User: The target is the CRISPR-associated endoribonuclease Cas2 from a Chloroflexota bacterium: MRYLISYDLRAPNRDYERLYSALDGIGAKRVLESAWAVQVTNMGAAGIRDWVRQYTDDDDGVLVSPLQTDWAAWRAQVNINDV
The starting binder is an antibody Fv: VH: QVQLQQSGPGLVKPSGTLSLTCAVSGASITSFDYLSWVRQSPGRGLEWIGGIHSSGETEYSPSLKSRVTMSVDQPKNQFSLHLTSVTAADTAVYYCARAEGFKEYWGQGTLVTVSS VL: DIQLTQSPSSLSVSVGDRVTITCRASQAILNLLAWYQQKPGKAPKLLLYAADILQSGVPSRFSGSGSGTDFTLTISSLQPEDFATYYCQHYYNGVFFGGGTKVEIK

The two are predicted to dock like this:
């Protein structure tokens, strides 16, 4: 099942490269500057959120939502159907 | 405390249908992240059967996909496994599992024997 | 299907020993690997997920490493309660378990 991962990173001096490398490590693809799409099995949105939060601060925002077939994007970095 | 209680027949005839139910207490069935069934036998070890995302989307093991269905019964706070056309190769201990994020709750296991 | 091969299949160890169990995937699975502990007559218990993230309530003597095809579970100092069978599981394009590693106290 595909999921959208979106975040608000609120610590301007924090190095978030660990987050980006971790997302690459699970096969997530960057769709927008703060939005990624990932295909997962055996795991749901709360699991993905909890995993992402290992790499963010407590005051950062994290949203994870299922991606159904009725999606649309403008100027996306990847086609979500190829995730 | 969240607990999963399994029920269903421990003996099924060949060509019949294996049906198991997992009752959830201490949490609403609508608050799960992922529900799954796993079985274990001496010949194949642990084997994932399938799972259900909170969206209702289901996933099944490729080797079982043609014979398996899973469902959620919200009013009864339960989820179920159905495996059709069983043979002796389907004899195993069957487990249900519920995830709330990465926190997992497992049923007690049910030995199902396929025998004449 | 992506197979997982665990080694060793069993080992006899003493309390306090450092234990290393390996899991190899037939194809790359990124870091989408979990480790489970199972004691006789009990359901499996999740120890680690995403290759190296320790589940809440699991003792810090357990650790994981690896990505791609080669993964390791380490118990830094074996305790008597660690006598169990350990399974790796991947969740990349399906869900599959390794054959297990039985850890027996010498």
Where do they meet?

Reply: The site centres on the target's T41–G44 loop and the following helix, including W51. It also takes in M1 and Y3 on a strand, and G25 and I26 on another helix. Binder residues carry H: or L: for the heavy or light chain, numbered sequentially along each, and target residues have no prefix. Every structure and outcome here is computed, with a prediction model's assessment of the interface standing in for an assay.

User: What does L:V95Q do in CDR-L3?

Reply: It ranks far lower than the starting design. Valine rests against T41 and N42, whereas with glutamine the model cannot place the binder reliably. A longer, polar side chain may fit poorly against this loop.

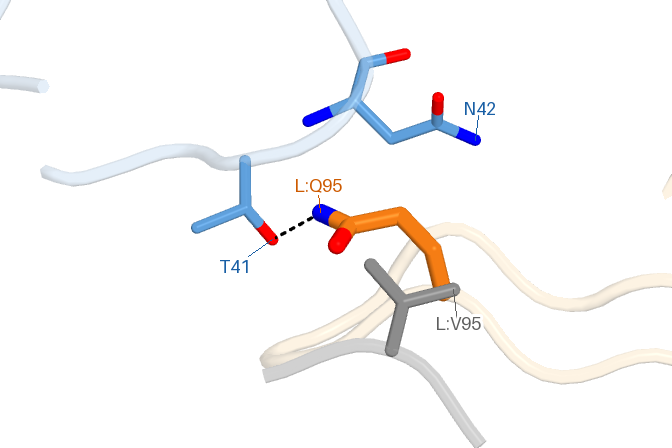
L:V95Q beside T41 and N42, with the old side chain gray, the new one orange and target residues blue. In every panel, a dashed line is a polar contact in that particular model; a bond that most other predictions lack is treated as absent in the text.

User: And L:V95E?

Reply: This candidate is also far inferior by the score. No dependable binding arrangement emerges to replace valine's contacts with T41 and N42. Burying a charge could be costly, but neutral glutamine fares badly too, so charge is unlikely to be the whole explanation.

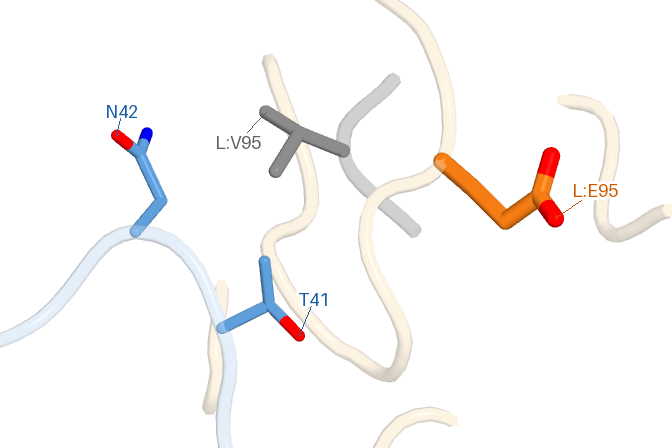
L:V95E with target residues T41 and N42.

User: What about L:Y91S, in the same CDR?

Reply: Predicted affinity is higher, and this becomes the current lead. Tyrosine lies against M43, while the much smaller serine only grazes T41 and N42. The contacts offer no clear reason for the gain, though removing the ring may relieve crowding around the target loop.

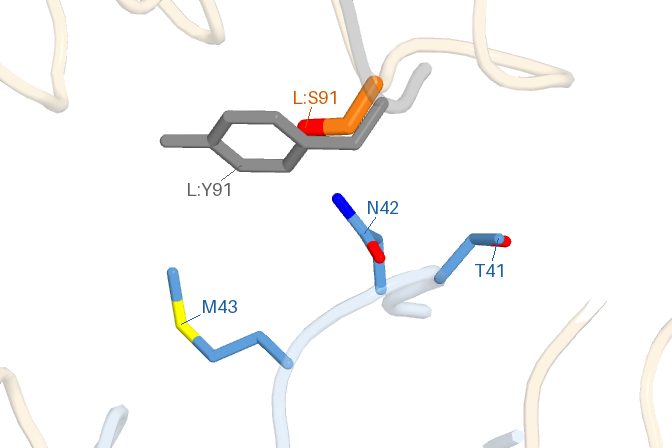
L:Y91S with target residues T41, N42 and M43.

User: How does H:D33Q fare in CDR-H1?

Reply: By the model, it is much less likely to bind than the current lead. Aspartate sits against G44 and A46 and hydrogen-bonds to the backbone from G44 to G47, where the helix begins. The first turn of a helix exposes NH groups that suit a short, negatively charged side chain. Glutamine is longer and neutral, which may be why the predicted complex becomes uncertain.

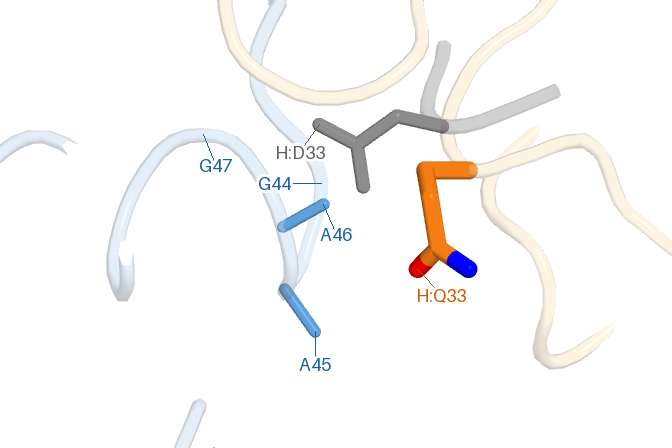
L-to-target views aside, this is H:D33Q with target residues G44, A45, A46 and G47.

User: What happens with H:E59N in CDR-H2?

Reply: It ranks far below the current lead. Glutamate hydrogen-bonds to the backbone of M1 and touches T41, while asparagine leaves the model without a trustworthy pose. The mutation both shortens the side chain and removes its charge, so either could matter.

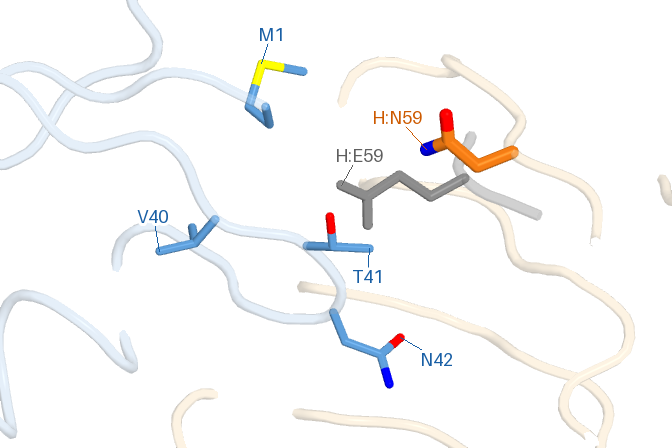
H:E59N with target residues M1, V40, T41 and N42.

User: Does H:E59Q, which keeps the length, behave differently?

Reply: No, its predicted affinity is also far lower. Glutamine could in principle reach M1 and T41, yet the binder's placement is again unreliable. That suggests the carboxylate itself matters.

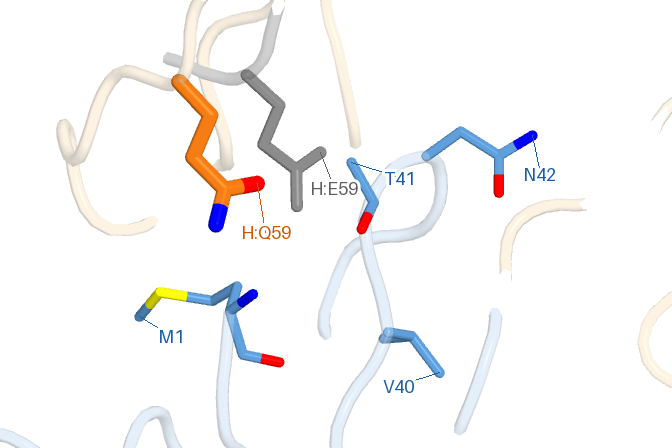
H:E59Q with target residues M1, V40, T41 and N42.

User: And H:E59D, which keeps the charge?

Reply: It too is far inferior by the score, with no well-defined complex. Aspartate is one carbon shorter and may fall short of the backbone that glutamate reaches. Together, the three mutations suggest this position needs both length and charge, so the current lead keeps H:E59.

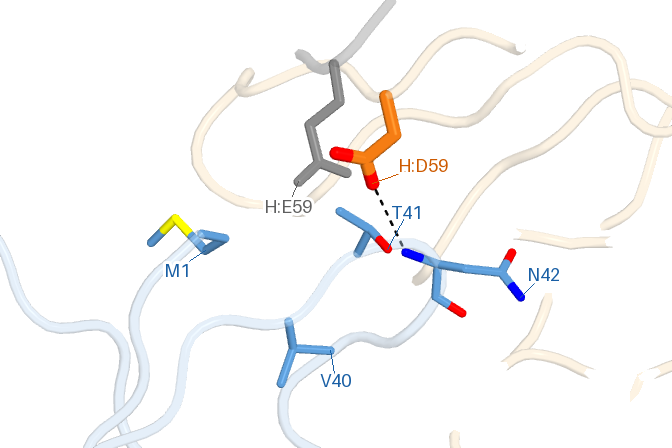
H:E59D with target residues M1, V40, T41 and N42.

User: What is the effect of L:L32P in CDR-L1?

Reply: The model finds it much less likely to bind. Leucine makes a hydrophobic contact with I26, and with proline the docking is no longer convincing. Proline has less reach and constrains the backbone, so it may both lose that contact and distort the CDR.

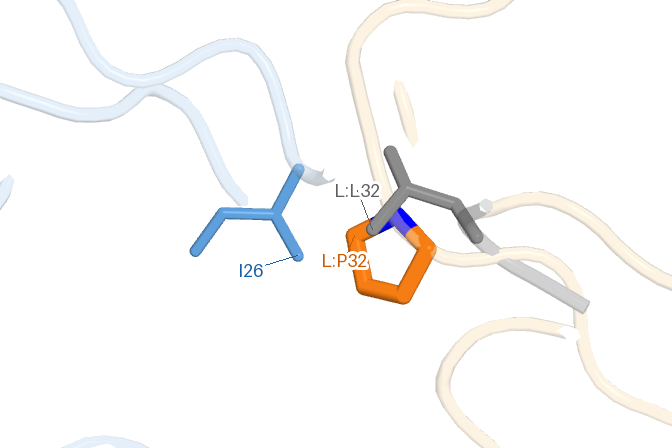
L:L32P with target residue I26.

User: How about L:L30F nearby?

Reply: It ranks about level with the current lead and is not carried forward. Leucine touches G25 and I26, while phenylalanine shifts to I26 and G27. Elsewhere, L:N31 gains contact with I26 and L:Y49 hydrogen-bonds to Q54, but H:Y34 loses its bond to the N42 backbone and H:E59 its contact with T41. These gains and losses may simply cancel.

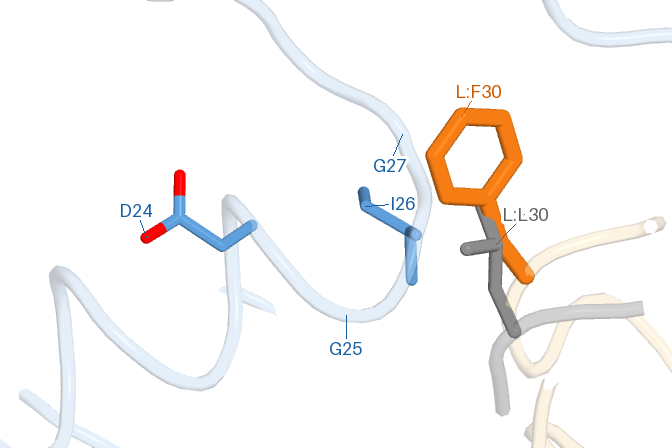
L:L30F with target residues D24, G25, I26 and G27.

User: What does L:A50Y do in CDR-L2?

Reply: It is superior by the score and joins L:Y91S in the current lead. Alanine touches only W51, whereas tyrosine spans I26, M43 and W51. Its ring plausibly covers a hydrophobic patch that a methyl group leaves largely exposed, outweighing a lost contact between L:L30 and G25.

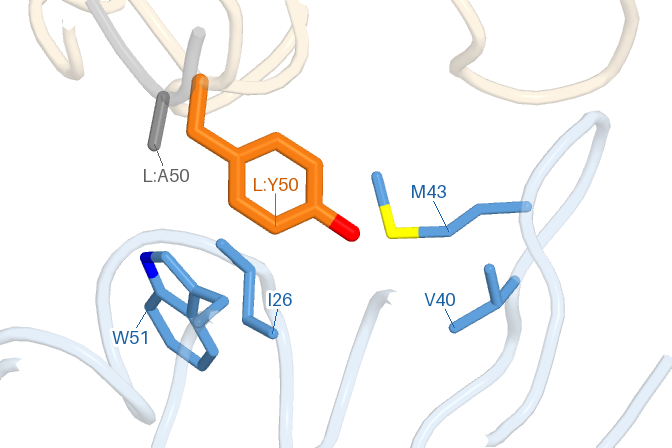
L:A50Y with target residues I26, V40, M43 and W51.

User: And L:N31P, back in CDR-L1?

Reply: Predicted affinity is far lower. L:N31 nestles against G25, and their backbones share a hydrogen bond. Proline loses that bond and only brushes G25. L:Y49 also leaves W51, although L:I53 gains contact with Q54. Proline has no backbone NH and restricts the loop's shape, either of which could disrupt the pairing.

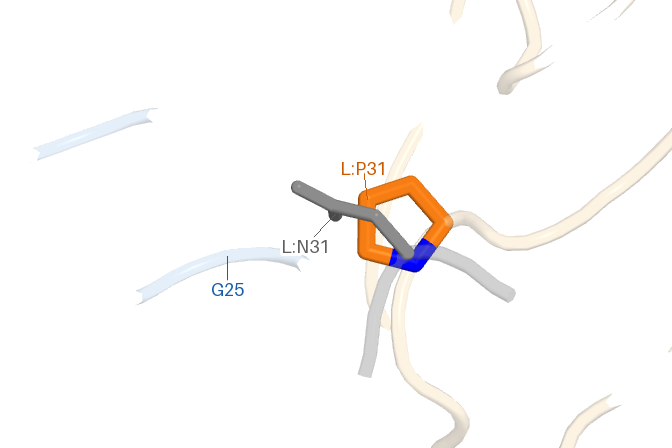
L:N31P with target residue G25.

User: How does H:F102L in CDR-H3 compare?

Reply: It ranks higher, so the current lead takes this mutation as well. Phenylalanine and leucine both lie against G47, D50 and W51, so the contacts alone don't explain the difference. A smaller, more flexible hydrophobic side chain may settle more comfortably on this face of the helix.

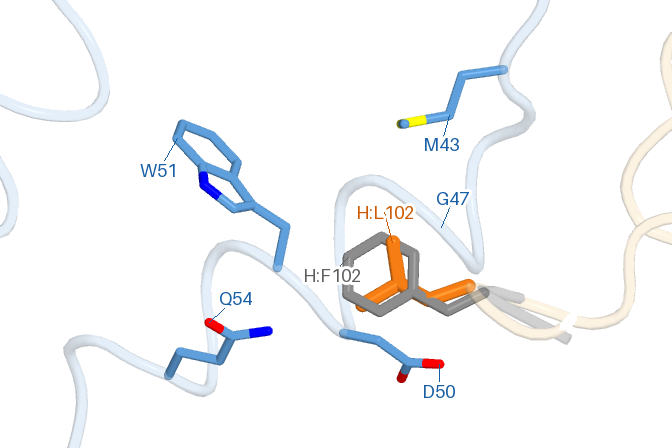
H:F102L with target residues M43, G47, D50, W51 and Q54.

User: What about L:Y92L in CDR-L3?

Reply: This candidate is less likely to bind, by the model, and is set aside. Tyrosine has no consistent target contact, while leucine touches I26 and makes a backbone-to-backbone hydrogen bond with T41. H:S55 also reaches P66, and L:L30 meets G25 and W51. However, H:L102 loses G47, and L:N31 loses both its contact and its backbone bond with G25. The binder appears to shift, trading established interactions for ones that may be worth less.

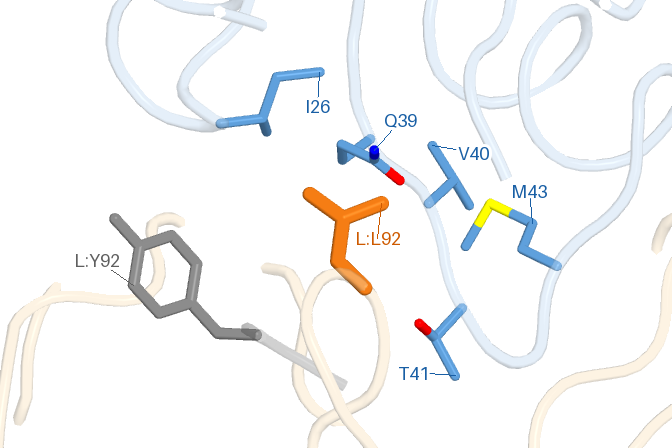
L:Y92L, with the old binder laid onto the new pose, beside target residues I26, Q39, V40, T41 and M43.

User: How does L:V95Y turn out?

Reply: It is inferior to the current lead by the score. Valine at this point touches only N42, while tyrosine touches T41 and N42 and hydrogen-bonds to N42. Those extra contacts don't account for a decline. Glutamine, glutamate and tyrosine are all larger and more polar than valine, so a compact, nonpolar residue probably suits this spot, and L:V95 stays.

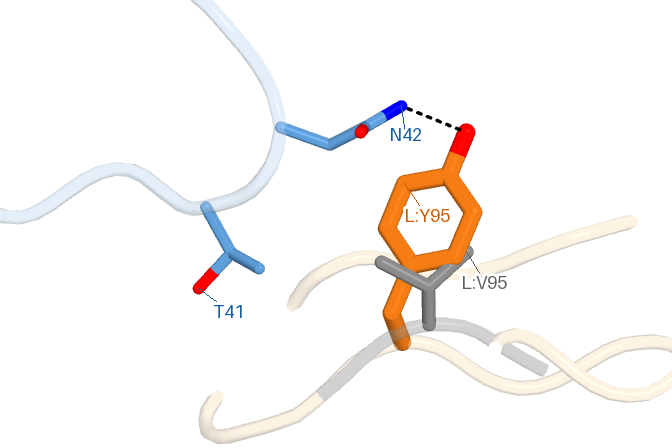
L:V95Y with target residues T41 and N42.

User: And H:D33N?

Reply: It ranks lower, so the aspartate remains. H:D33 touches G44 and A46 and bonds to the backbone of A45, A46 and G47, but asparagine holds no lasting target contact. H:H53 also loses its packing against Y3, while H:W48 gains contact with N42. Asparagine is about the same size as aspartate, so this result and H:D33Q both point to the value of a carboxylate at the start of the helix.

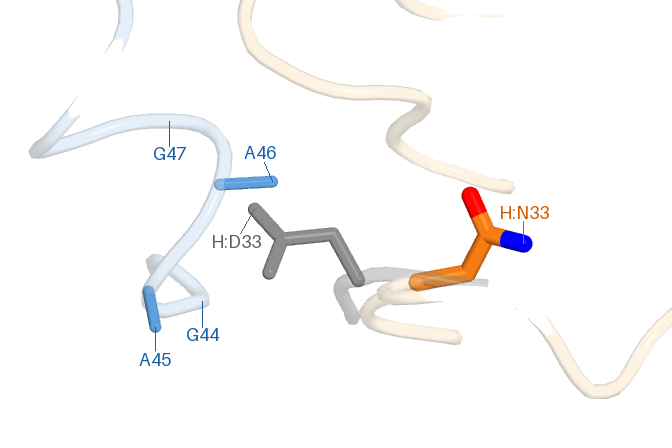
H:D33N with target residues G44, A45, A46 and G47.

User: Which design comes out best overall?

Reply: The one carrying L:Y91S, L:A50Y and H:F102L. It ranks far higher than the starting design, and the model is confident in its interface.
Its sequence is: VH: QVQLQQSGPGLVKPSGTLSLTCAVSGASITSFDYLSWVRQSPGRGLEWIGGIHSSGETEYSPSLKSRVTMSVDQPKNQFSLHLTSVTAADTAVYYCARAEGLKEYWGQGTLVTVSS VL: DIQLTQSPSSLSVSVGDRVTITCRASQAILNLLAWYQQKPGKAPKLLLYYADILQSGVPSRFSGSGSGTDFTLTISSLQPEDFATYYCQHSYNGVFFGGGTKVEIK

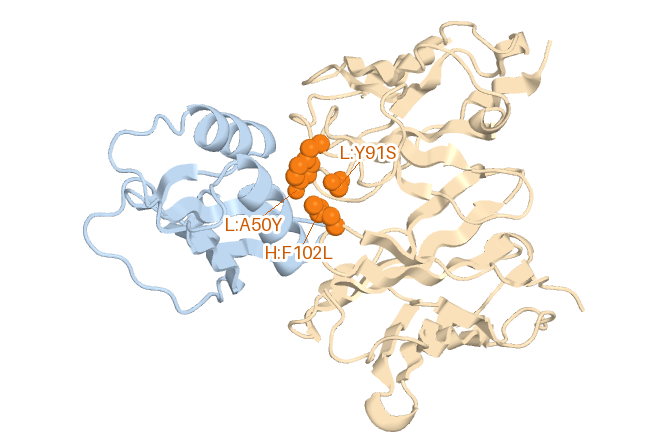
The whole final complex, with the target pale blue, the binder pale orange and the side chains that differ from the start as orange spheres.

User: So what does this target want from a binder?

Reply: The predictions favor two acidic anchors directed at the target's backbone. One is H:D33, at the start of the helix. The other is H:E59, which in the final model touches T41 and bonds to the backbone of N42 rather than M1. Even conservative replacements rank lower at both.

They also favor hydrophobic cover for I26, M43 and W51: an aromatic ring at L:50, leucine at L:32, and leucine over phenylalanine at H:102. Beside the T41–G44 loop, smaller side chains do better, with serine at L:91 and valine at L:95. L:N31 pairs with the backbone of G25, while L:30 accepts leucine or phenylalanine. H:H53 bonding to Y3, H:W48 to N42 and L:Y49 to Q54 add modelled support, though no candidate mutates them.

The predictions argue against neutralizing either anchor, shortening H:E59, placing proline at L:31 or L:32, or putting larger, polar residues at L:95. Extra contacts alone are a poor guide, as both L:Y92L and L:V95Y gain some and still rank lower.